Antibody side chains against a helical face of a STAS domain

The site on this STAS domain-containing protein from Polaromonas sp. posed a mixed chemical problem: leucines and a tyrosine offered surface to bury, while nearby serines, an aspartate and backbone groups needed hydrogen-bond partners or water. All structures and binding changes here were computed, with nothing measured at the bench.

Target: MTEAMTNAAPEALIFPDTVTHNEASGCLDLLRSGAQSWQGNDVRIDASALNKFDSSALAVLLQIKREVQSLGKNLTILGLPKQLQELANLYGIQSVLEN

Starting antibody Fv: VH: QVQLQQPGAEVVKPGASVRLSCKASGYGYGLYIMNWVKQRPGQGLEWIGNIITIVDKTNHNEKFKSKATLTADTSSSTAYMQLSSLTSDDSAVYYCARGDFDLHAFDYWGQGTTLTVSS VL: DVQMTQSPASLSVSVGETVTITCRASENINNYLAWYQQKQGKSPQLLVYAASNLAAGVPSRFSGSGSGTQYSLKINSLQSEDFGSYYCQHSGVLPPTFGSGTKLEIK

In silico complex, binder last:
């Protein structure tokens, strides 16, 4: 008889599927509200649905990271598209997003 | 309409330091990098370094790592470059230029500051 | 660092002619290549980004092409306002570097 795994999927804030300069402000407002009400020290953002974007998506992620850190919490970003990861690497900011 | 404002000229003595400014206005929302570029008279362009102002992250050309210190004041939308231990080799025009992540290019340039290092 | 070899260093040409300027990168830069125009006494202005895309307001007589390590800027039917210096630049890795420039002079 296997022990039941009580592994409820961690709650995560959802990064929208479309974040360009038109959507960036609304996306940031949504994530800010979620981070402020987040229970616990490890705020999680799931970006796996993101498929239409420009560099505004990175700007949103960088700003929300600063705000989560100012709350004394940590930020984990899940499922960031490969193209955005490559862009962050090219400009030397990947470590900021990982930390 | 993006504008990058730089003072036109600075005259300084050898051995001194100078802080050059670049005030930005007219930005849309996006991730932008402020770059600094040196051009001696009749010469080409040399990249000095940049700052990603939203996170205060800097990158330097190794040649300029000990010469230039890059900072920014987001409340005034102003980037700064301090040049130290000035010599005649530092006499040049210094441009600030906005880097656009989506274009992978410097899409707007300041008018340049002419720095003269003279006794 | 990526080395950018730009040629020719200068050209003396007449209005109406077609000009091609080339840049070779010491390694593949994945089309992260820009072209700038600098007129005498002025700051540089972006002409082309990502190897082949014209910046806003740039006349269609300018075109960029190339891939990998080899890139070109072409100016068809040269106009009097096109004289000045031209620089290529890569931005695929840090540090970005510029070509040595091409001075385009009126014949």
């Amino acid at each position: 008889m296997t022990e039941a795994m009580t592994n409820a999927a961690p709650e995560a804030l959802i990064f929208p599927d479309t974040v360009t300069h038109n959507e960036a402000s609304g996306c940031l407002d949504l994530l800010r509200s979620g981070a402020q009400s987040w229970q616990g020290n490890d705020v999680r953002i799931d970006a796996s649905a993101l498929n239409k974007f420009d560099s505004s998506a990175l700007a949103v992620l960088l700003q929300i990271k600063r705000e989560v850190q100012s709350l004394g919490k940590n930020l984990t970003i899940l499922g960031l598209p490969k193209q955005l990861q490559e862009l962050a690497n090219l400009y030397g900011i990947q470590s900021v997003l990982e930390n | 309409q993006v504008q990058l404002q730089q003072p036109g000229a600075e005259v300084v003595k050898p051995g001194a330091s100078v802080r050059l400014s670049c005030k930005a206005s007219g930005y849309g929302y996006g991730l932008y990098i402020m770059n600094w570029v040196k051009q001696r008279p009749g010469q080409g362009l040399e990249w000095i370094g940049n700052i990603i102002t939203i996170v205060d992250k800097t990158n330097h050309n190794e040649k300029f790592k000990s010469k230039a210190t890059l900072t920014a004041d987001t409340s005034s939308s102003t980037a700064y470059m301090q040049l130290s231990s000035l010599t005649s080799d530092d006499s040049a025009v210094y441009y600030c230029a906005r880097g656009d992540f989506d274009l992978h290019a410097f899409d707007y340039w300041g008018q340049g500051t002419t720095l003269t290092v003279s006794s | 660092d990526v080395q950018m070899t730009q040629s020719p260093a200068s050209l003396s040409v007449s209005v109406g002619e077609t000009v091609t300027i080339t840049c070779r990168a010491s390694e593949n830069i994945n089309n992260y290549l820009a072209w700038y125009q600098q007129k005498q006494g002025k700051s540089p202005q972006l002409l082309v980004y990502a190897a082949s895309n014209l910046a806003a307001g740039v006349p269609s007589r300018f075109s960029g092409s190339g891939s990998g390590t080899q890139y070109s800027l072409k100016i068809n039917s040269l106009q009097s306002e096109d004289f000045g210096s031209y620089y290529c630049q890569h931005s695929g890795v840090l540090p970005p570097t510029f070509g040595s420039g091409t001075k385009l002079e009126i014949k």

HC and LC mark the antibody's heavy and light chains, each numbered sequentially; residues without a prefix are the target's. Each candidate was built on, and compared with, the baseline, the best design so far.

The first candidate changed HC asparagine 59 to phenylalanine, in CDR-H2, where the asparagine had grazed Tyr91. With this applied, binding was presumably reduced. No reliable pose emerged, leaving the cause unclear.

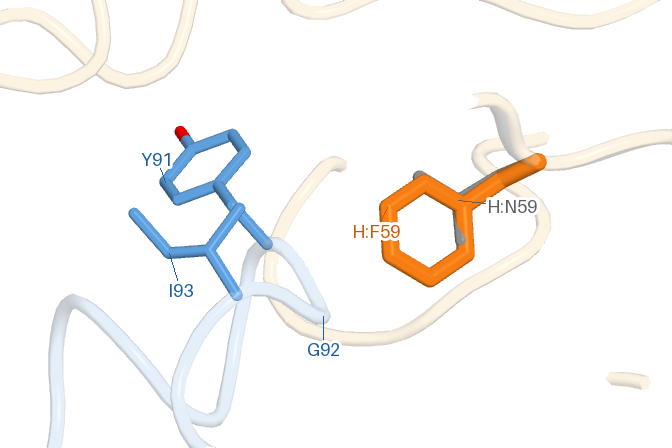
HC asparagine 59 (gray) to phenylalanine (orange), overlaid on the baseline pose near target Tyr91, Gly92 and Ile93 (blue). Here and below, any dashes link polar atoms that lie close in one sampled model; the discussion ignores those that don't recur across predictions.

Next came HC valine 55 to arginine, HC asparagine 59 to serine and HC aspartate 100 to glutamate. The valine had rested on Leu62 and Val96; the others had brushed Tyr91. Predicted affinity fell. The pose was uncertain, though arginine may have suited the valine's nonpolar patch poorly.

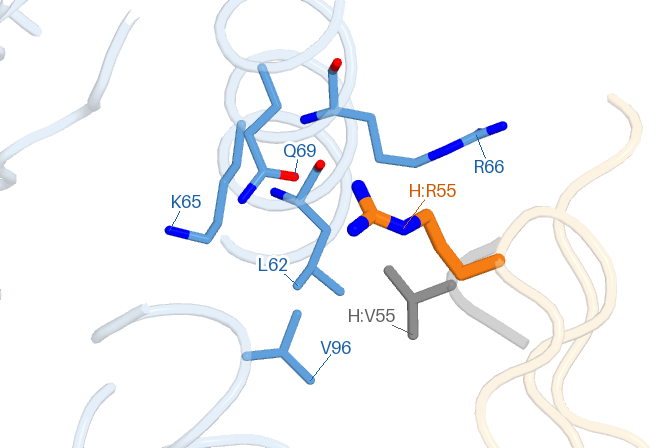
HC valine 55 to arginine, overlaid on the baseline pose near Leu62, Arg66 and Val96.

LC leucine 94 to glutamine altered a CDR-L3 residue that had skimmed Leu90 and Tyr91. For this variant, computed affinity improved, and it became the baseline. Glutamine made equally faint contact, and HC Ile52 left Ile93, so the contacts did not explain the gain.

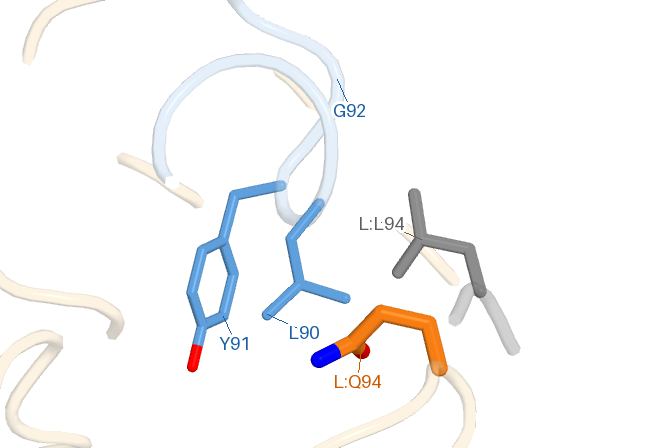
LC leucine 94 to glutamine, beside Leu90, Tyr91 and Gly92.

Another candidate combined HC glycine 28 to histidine, HC leucine 31 to tyrosine and LC glutamine 94 to phenylalanine. The glycine had lacked steady contact, the leucine had met Leu58 and Leu62, and the glutamine had grazed Leu90 and Tyr91. Together they seemed to diminish predicted affinity sharply. No dependable pose formed; the added rings may have crowded the interface.

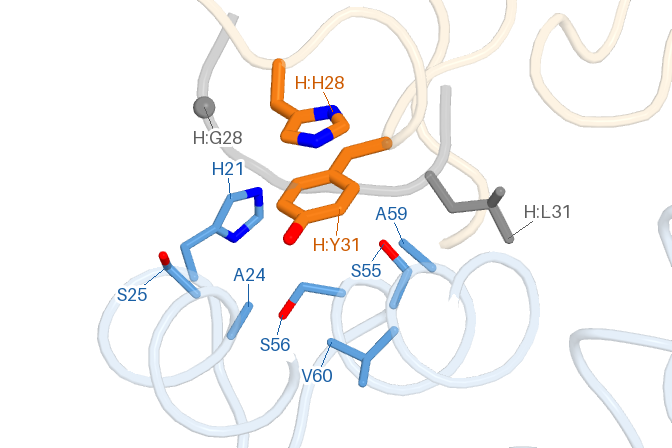
HC leucine 31 to tyrosine and HC glycine 28 to histidine, overlaid on the baseline pose near Ala24, Ser55 and Ala59.

HC histidine 104 to phenylalanine replaced a CDR-H3 residue hydrogen-bonded to Tyr91. With it applied, modelled binding was reduced. The new ring lay against Leu87, Leu90 and Tyr91, but in this setting that apparently did not repay the lost bond.

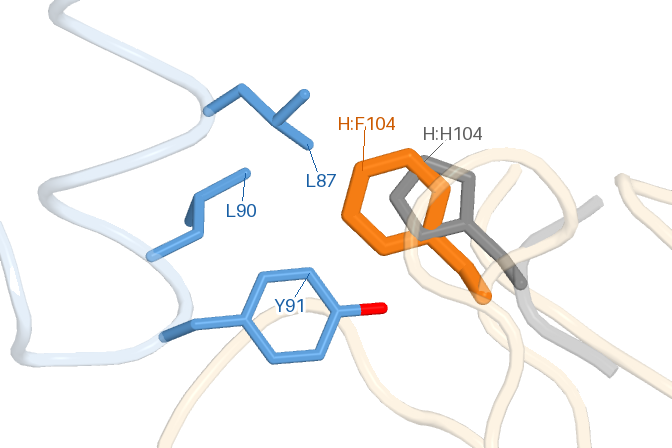
HC histidine 104 to phenylalanine, with Leu87, Leu90 and Tyr91.

HC isoleucine 33 to alanine shortened a CDR-H1 side chain that had leaned on Tyr91. Predicted affinity rose, and the change was kept. Alanine made no lasting contact, but HC Tyr29 moved from Ala59 toward His21 and Ser25, and the HC Leu31 backbone hydrogen-bonded to Ser55. Removing bulk perhaps let the loop settle.

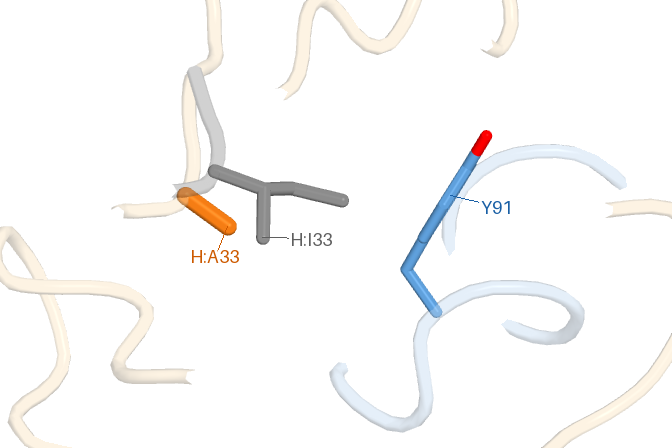
HC isoleucine 33 to alanine, beside Tyr91.

HC histidine 104 to phenylalanine was retried on this baseline, where histidine both pressed against and hydrogen-bonded to Tyr91. Computed affinity declined. Phenylalanine again reached Leu87, Leu90 and Tyr91 without the bond, while HC Tyr29 lost His21 and Ser25, suggesting a cost to CDR-H1 seating too.

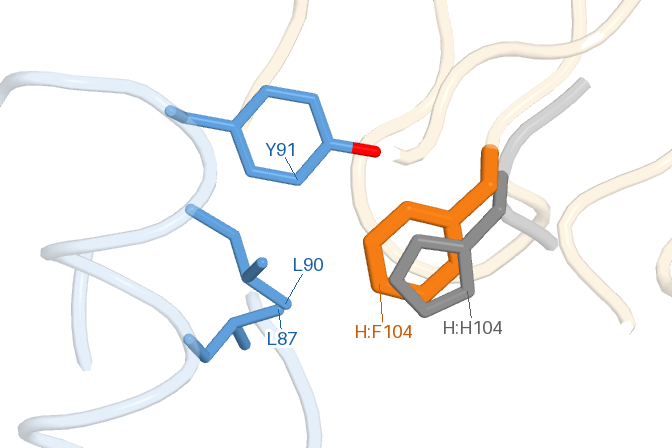
HC histidine 104 to phenylalanine in the HC Ala33 background, with Leu87, Leu90 and Tyr91.

The following candidate joined HC histidine 104 to phenylalanine with HC tyrosine 32 to asparagine and LC proline 95 to serine. Of the old residues, only the histidine had steadily engaged the target, at Tyr91. The combination seemed to enhance predicted affinity greatly and became the baseline. HC Phe104 and HC Leu31 packed against Tyr91, and hydrogen bonds appeared from the HC Gly30 backbone to Ser56 and from HC Lys57 to the Gly92 backbone. HC Asn32 and LC Ser95 stayed off the target and may have reshaped their loops, but no single change could be credited.

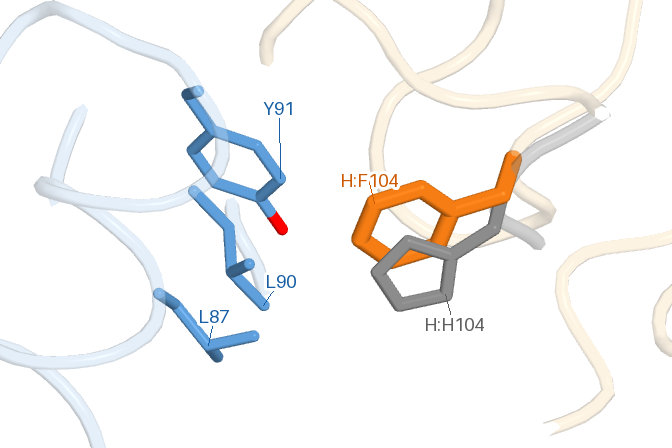
HC histidine 104 to phenylalanine in the combined candidate, with Leu87, Leu90 and Tyr91.

HC tyrosine 29 to threonine removed a ring that had covered Ala24 and Ser25 and hydrogen-bonded to the latter. Binding was presumably about maintained, and the baseline stood. Threonine kept Ala24 and bonded to Ser56 instead, an apparently even trade.

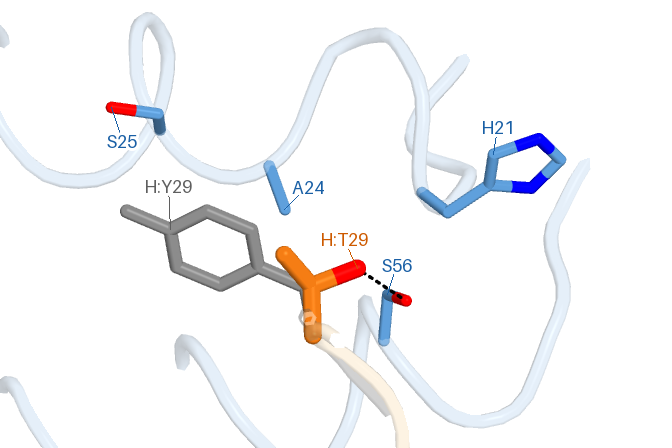
HC tyrosine 29 to threonine, with Ala24, Ser25 and Ser56.

LC glutamine 94 to tyrosine replaced a residue that by now hydrogen-bonded to the Leu90 backbone and lay against Tyr91 and Gly92. Modelled affinity fell steeply. Tyrosine only brushed Leu90 and Tyr91, and the bond from HC Gly30 to Ser56 vanished; the ring probably fitted this edge poorly.

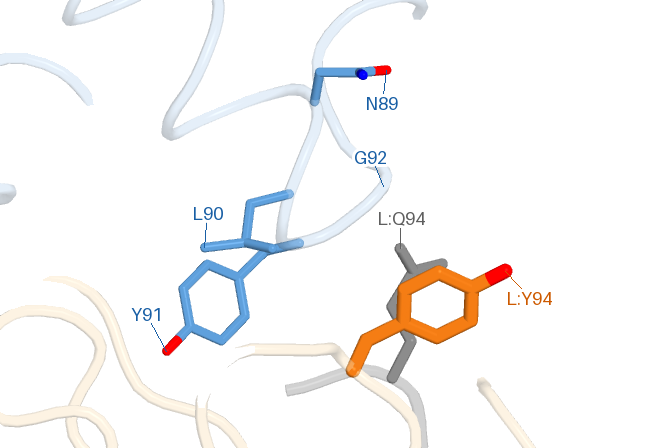
LC glutamine 94 to tyrosine, with Leu90, Tyr91 and Gly92.

HC leucine 31 to serine came with HC phenylalanine 101 to isoleucine and HC aspartate 102 to tyrosine. The leucine had contacted Ser55, Leu58, Ala59, Leu62 and Tyr91, the phenylalanine had held Tyr91, and the aspartate had hydrogen-bonded to Ser55. Predicted affinity declined severely. No credible pose remained, plausibly because central packing and polar bonding were disturbed together.

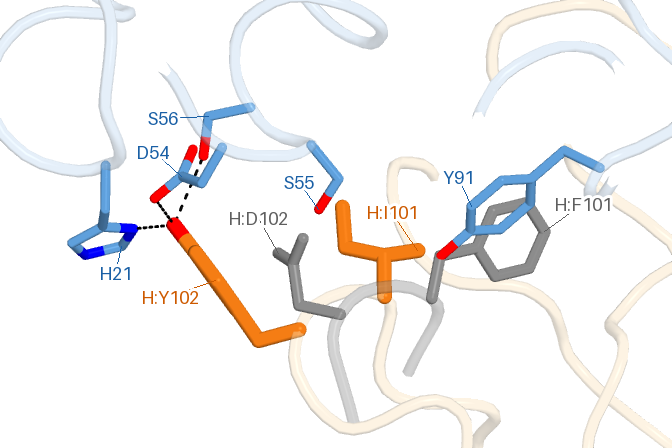
HC aspartate 102 to tyrosine and HC phenylalanine 101 to isoleucine, with Asp54, Ser55 and Tyr91.

LC glutamine 94 to arginine revisited the residue bonded to the Leu90 backbone. It seemed to diminish computed affinity. Arginine retained Tyr91 and Gly92 but bonded to the Asn89 backbone, so its length or charge may have fitted less well.

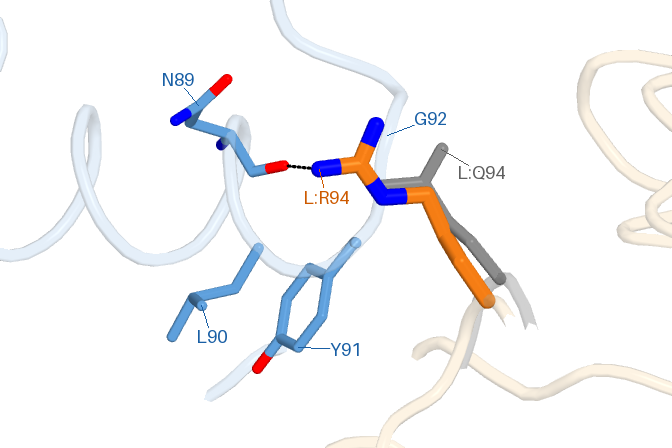
LC glutamine 94 to arginine, with Asn89, Leu90, Tyr91 and Gly92.

Next were HC glycine 28 to asparagine, HC isoleucine 54 to aspartate and HC phenylalanine 101 to isoleucine. The glycine had made no steady contact, the isoleucine had covered Ala59 and Leu62, and the phenylalanine Tyr91. With these applied, binding was presumably much reduced. HC Ile101 held Tyr91 and reached Ser55 and Leu87, but HC Asp54 merely grazed Arg66, and CDR-H1 lost its bonds to Ser55 and Ser56. Uncovering the nonpolar patch likely contributed.

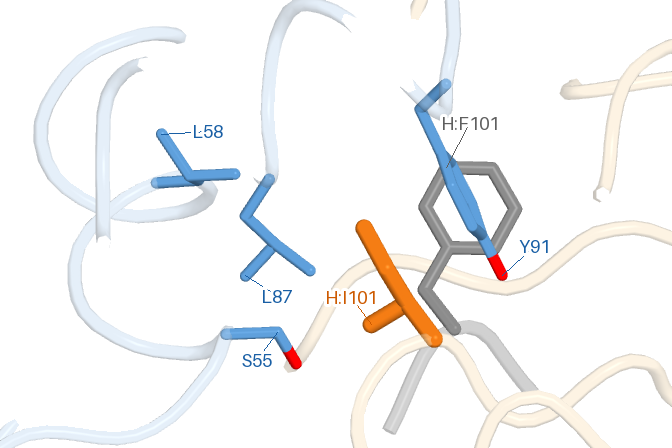
HC phenylalanine 101 to isoleucine, with Ser55, Leu87 and Tyr91.

HC aspartate 102 to tyrosine was then tested alone. The aspartate had bonded to the side chain and backbone of Ser55, close to the like charge of Asp54. Predicted affinity fell sharply, and no trustworthy pose was found. The compact hydrogen-bond acceptor probably mattered more than any repulsion.

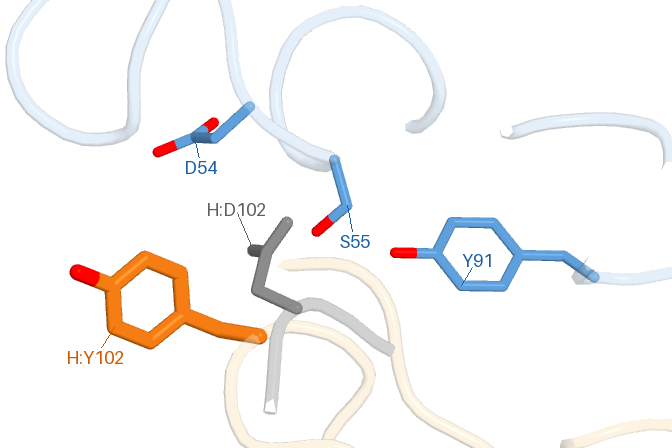
HC aspartate 102 to tyrosine, with Asp54, Ser55 and Tyr91.

Another candidate carried HC glycine 28 to leucine, HC phenylalanine 101 to tyrosine and LC valine 93 to proline. The phenylalanine and valine had both lain against Tyr91; the glycine had stood clear. Computed affinity declined heavily. Without a reliable pose, a buried hydroxyl and altered loop shapes remained only possibilities.

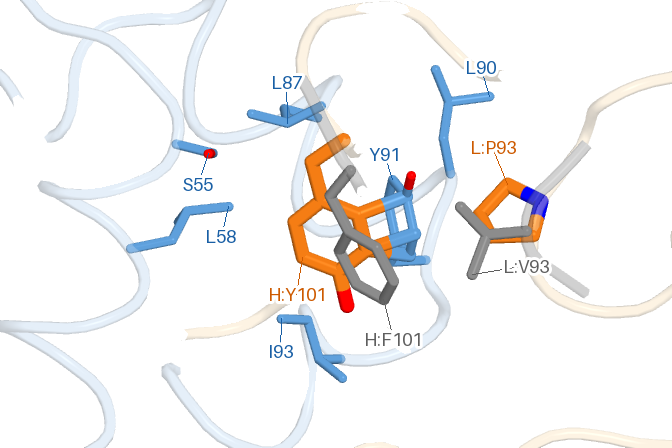
HC phenylalanine 101 to tyrosine and LC valine 93 to proline, with Leu87, Leu90 and Tyr91.

LC valine 93 to arginine put a charge where valine had met Tyr91. It seemed to diminish modelled affinity. Arginine scarcely reached Leu90, while HC Leu31 lost Tyr91 and the HC Phe101 backbone lost its bond to it, suggesting that valine had supported the surrounding packing.

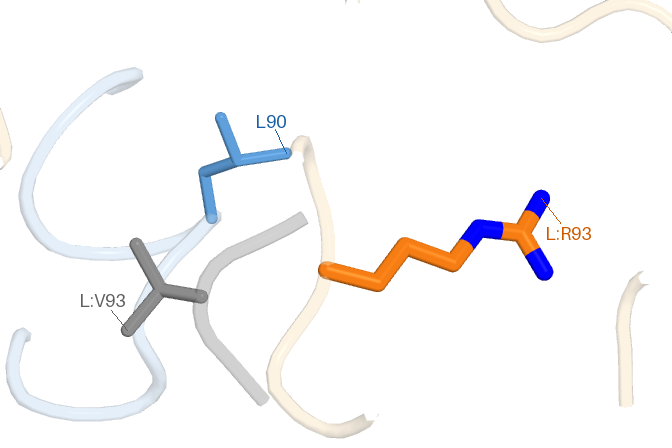
LC valine 93 to arginine near Leu90, with the earlier binder overlaid on the new pose.

HC glycine 30 to alanine accompanied HC leucine 31 to tyrosine and HC phenylalanine 104 to isoleucine. The glycine had bonded to Ser56, the leucine had spanned Ser55, Leu58, Ala59, Leu62 and Tyr91, and the phenylalanine had touched Tyr91. Binding was presumably greatly reduced. HC Ala30 lost contact, HC Tyr31 kept only Ala59, and HC Ile104 grazed Leu90 and Tyr91. The losses were probably cumulative.

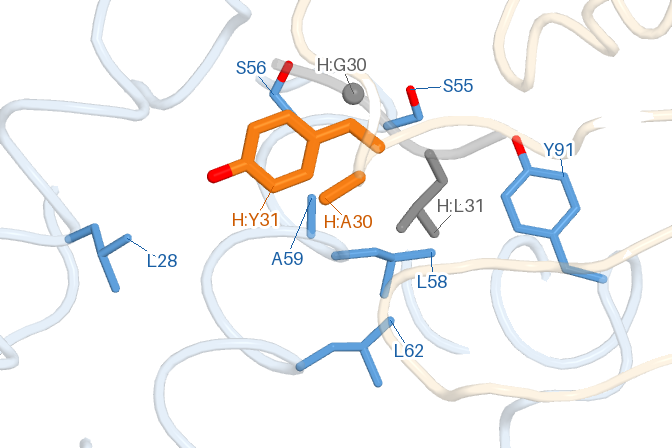
HC leucine 31 to tyrosine and HC glycine 30 to alanine, with Ser56, Leu58, Ala59 and Leu62.

HC isoleucine 54 to glutamate, HC aspartate 102 to asparagine and LC valine 93 to methionine altered contacts with Ala59 and Leu62, with Ser55, and with Tyr91, respectively. Predicted affinity fell steeply. No convincing pose emerged, so the effect of neutralizing the aspartate could not be separated from the others.

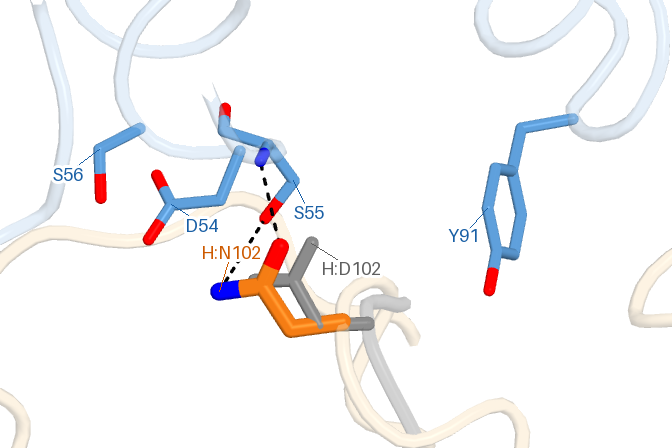
HC aspartate 102 to asparagine, with Asp54, Ser55 and Ser56.

The best design was the eighth candidate, carrying HC Asn32, Ala33 and Phe104 with LC Gln94 and Ser95. Its modelled interface was confident, and its predicted binding far exceeded the start's.

Final design: VH: QVQLQQPGAEVVKPGASVRLSCKASGYGYGLNAMNWVKQRPGQGLEWIGNIITIVDKTNHNEKFKSKATLTADTSSSTAYMQLSSLTSDDSAVYYCARGDFDLFAFDYWGQGTTLTVSS VL: DVQMTQSPASLSVSVGETVTITCRASENINNYLAWYQQKQGKSPQLLVYAASNLAAGVPSRFSGSGSGTQYSLKINSLQSEDFGSYYCQHSGVQSPTFGSGTKLEIK

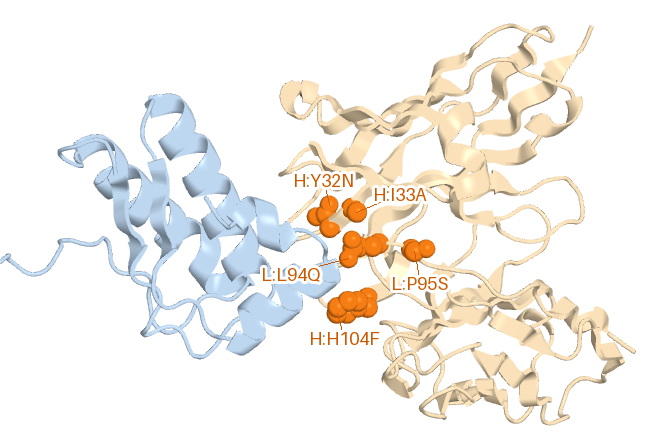
The final complex, target pale blue and binder pale orange, with side chains differing from the start as orange spheres.

Overall, the predictions favored nonpolar cover for the patch around Leu62, from HC Leu31, Ile54 and Val55, and enclosure of Tyr91 by HC Leu31, Phe101 and Phe104 and LC Val93. HC Phe104 was favored only alongside HC Asn32 and LC Ser95. At the polar margins they favored HC Asp102 at Ser55, the HC Gly30 backbone at Ser56, HC Lys57 at Gly92 and LC Gln94 at the Leu90 backbone. HC position 33 did better small, and HC position 29 accepted tyrosine or threonine. They disfavored tyrosine at HC 102 or LC 94, arginine at LC 93 or 94, and, on evidence from combined changes only, replacing HC Leu31 or putting charge at HC 54 or 55.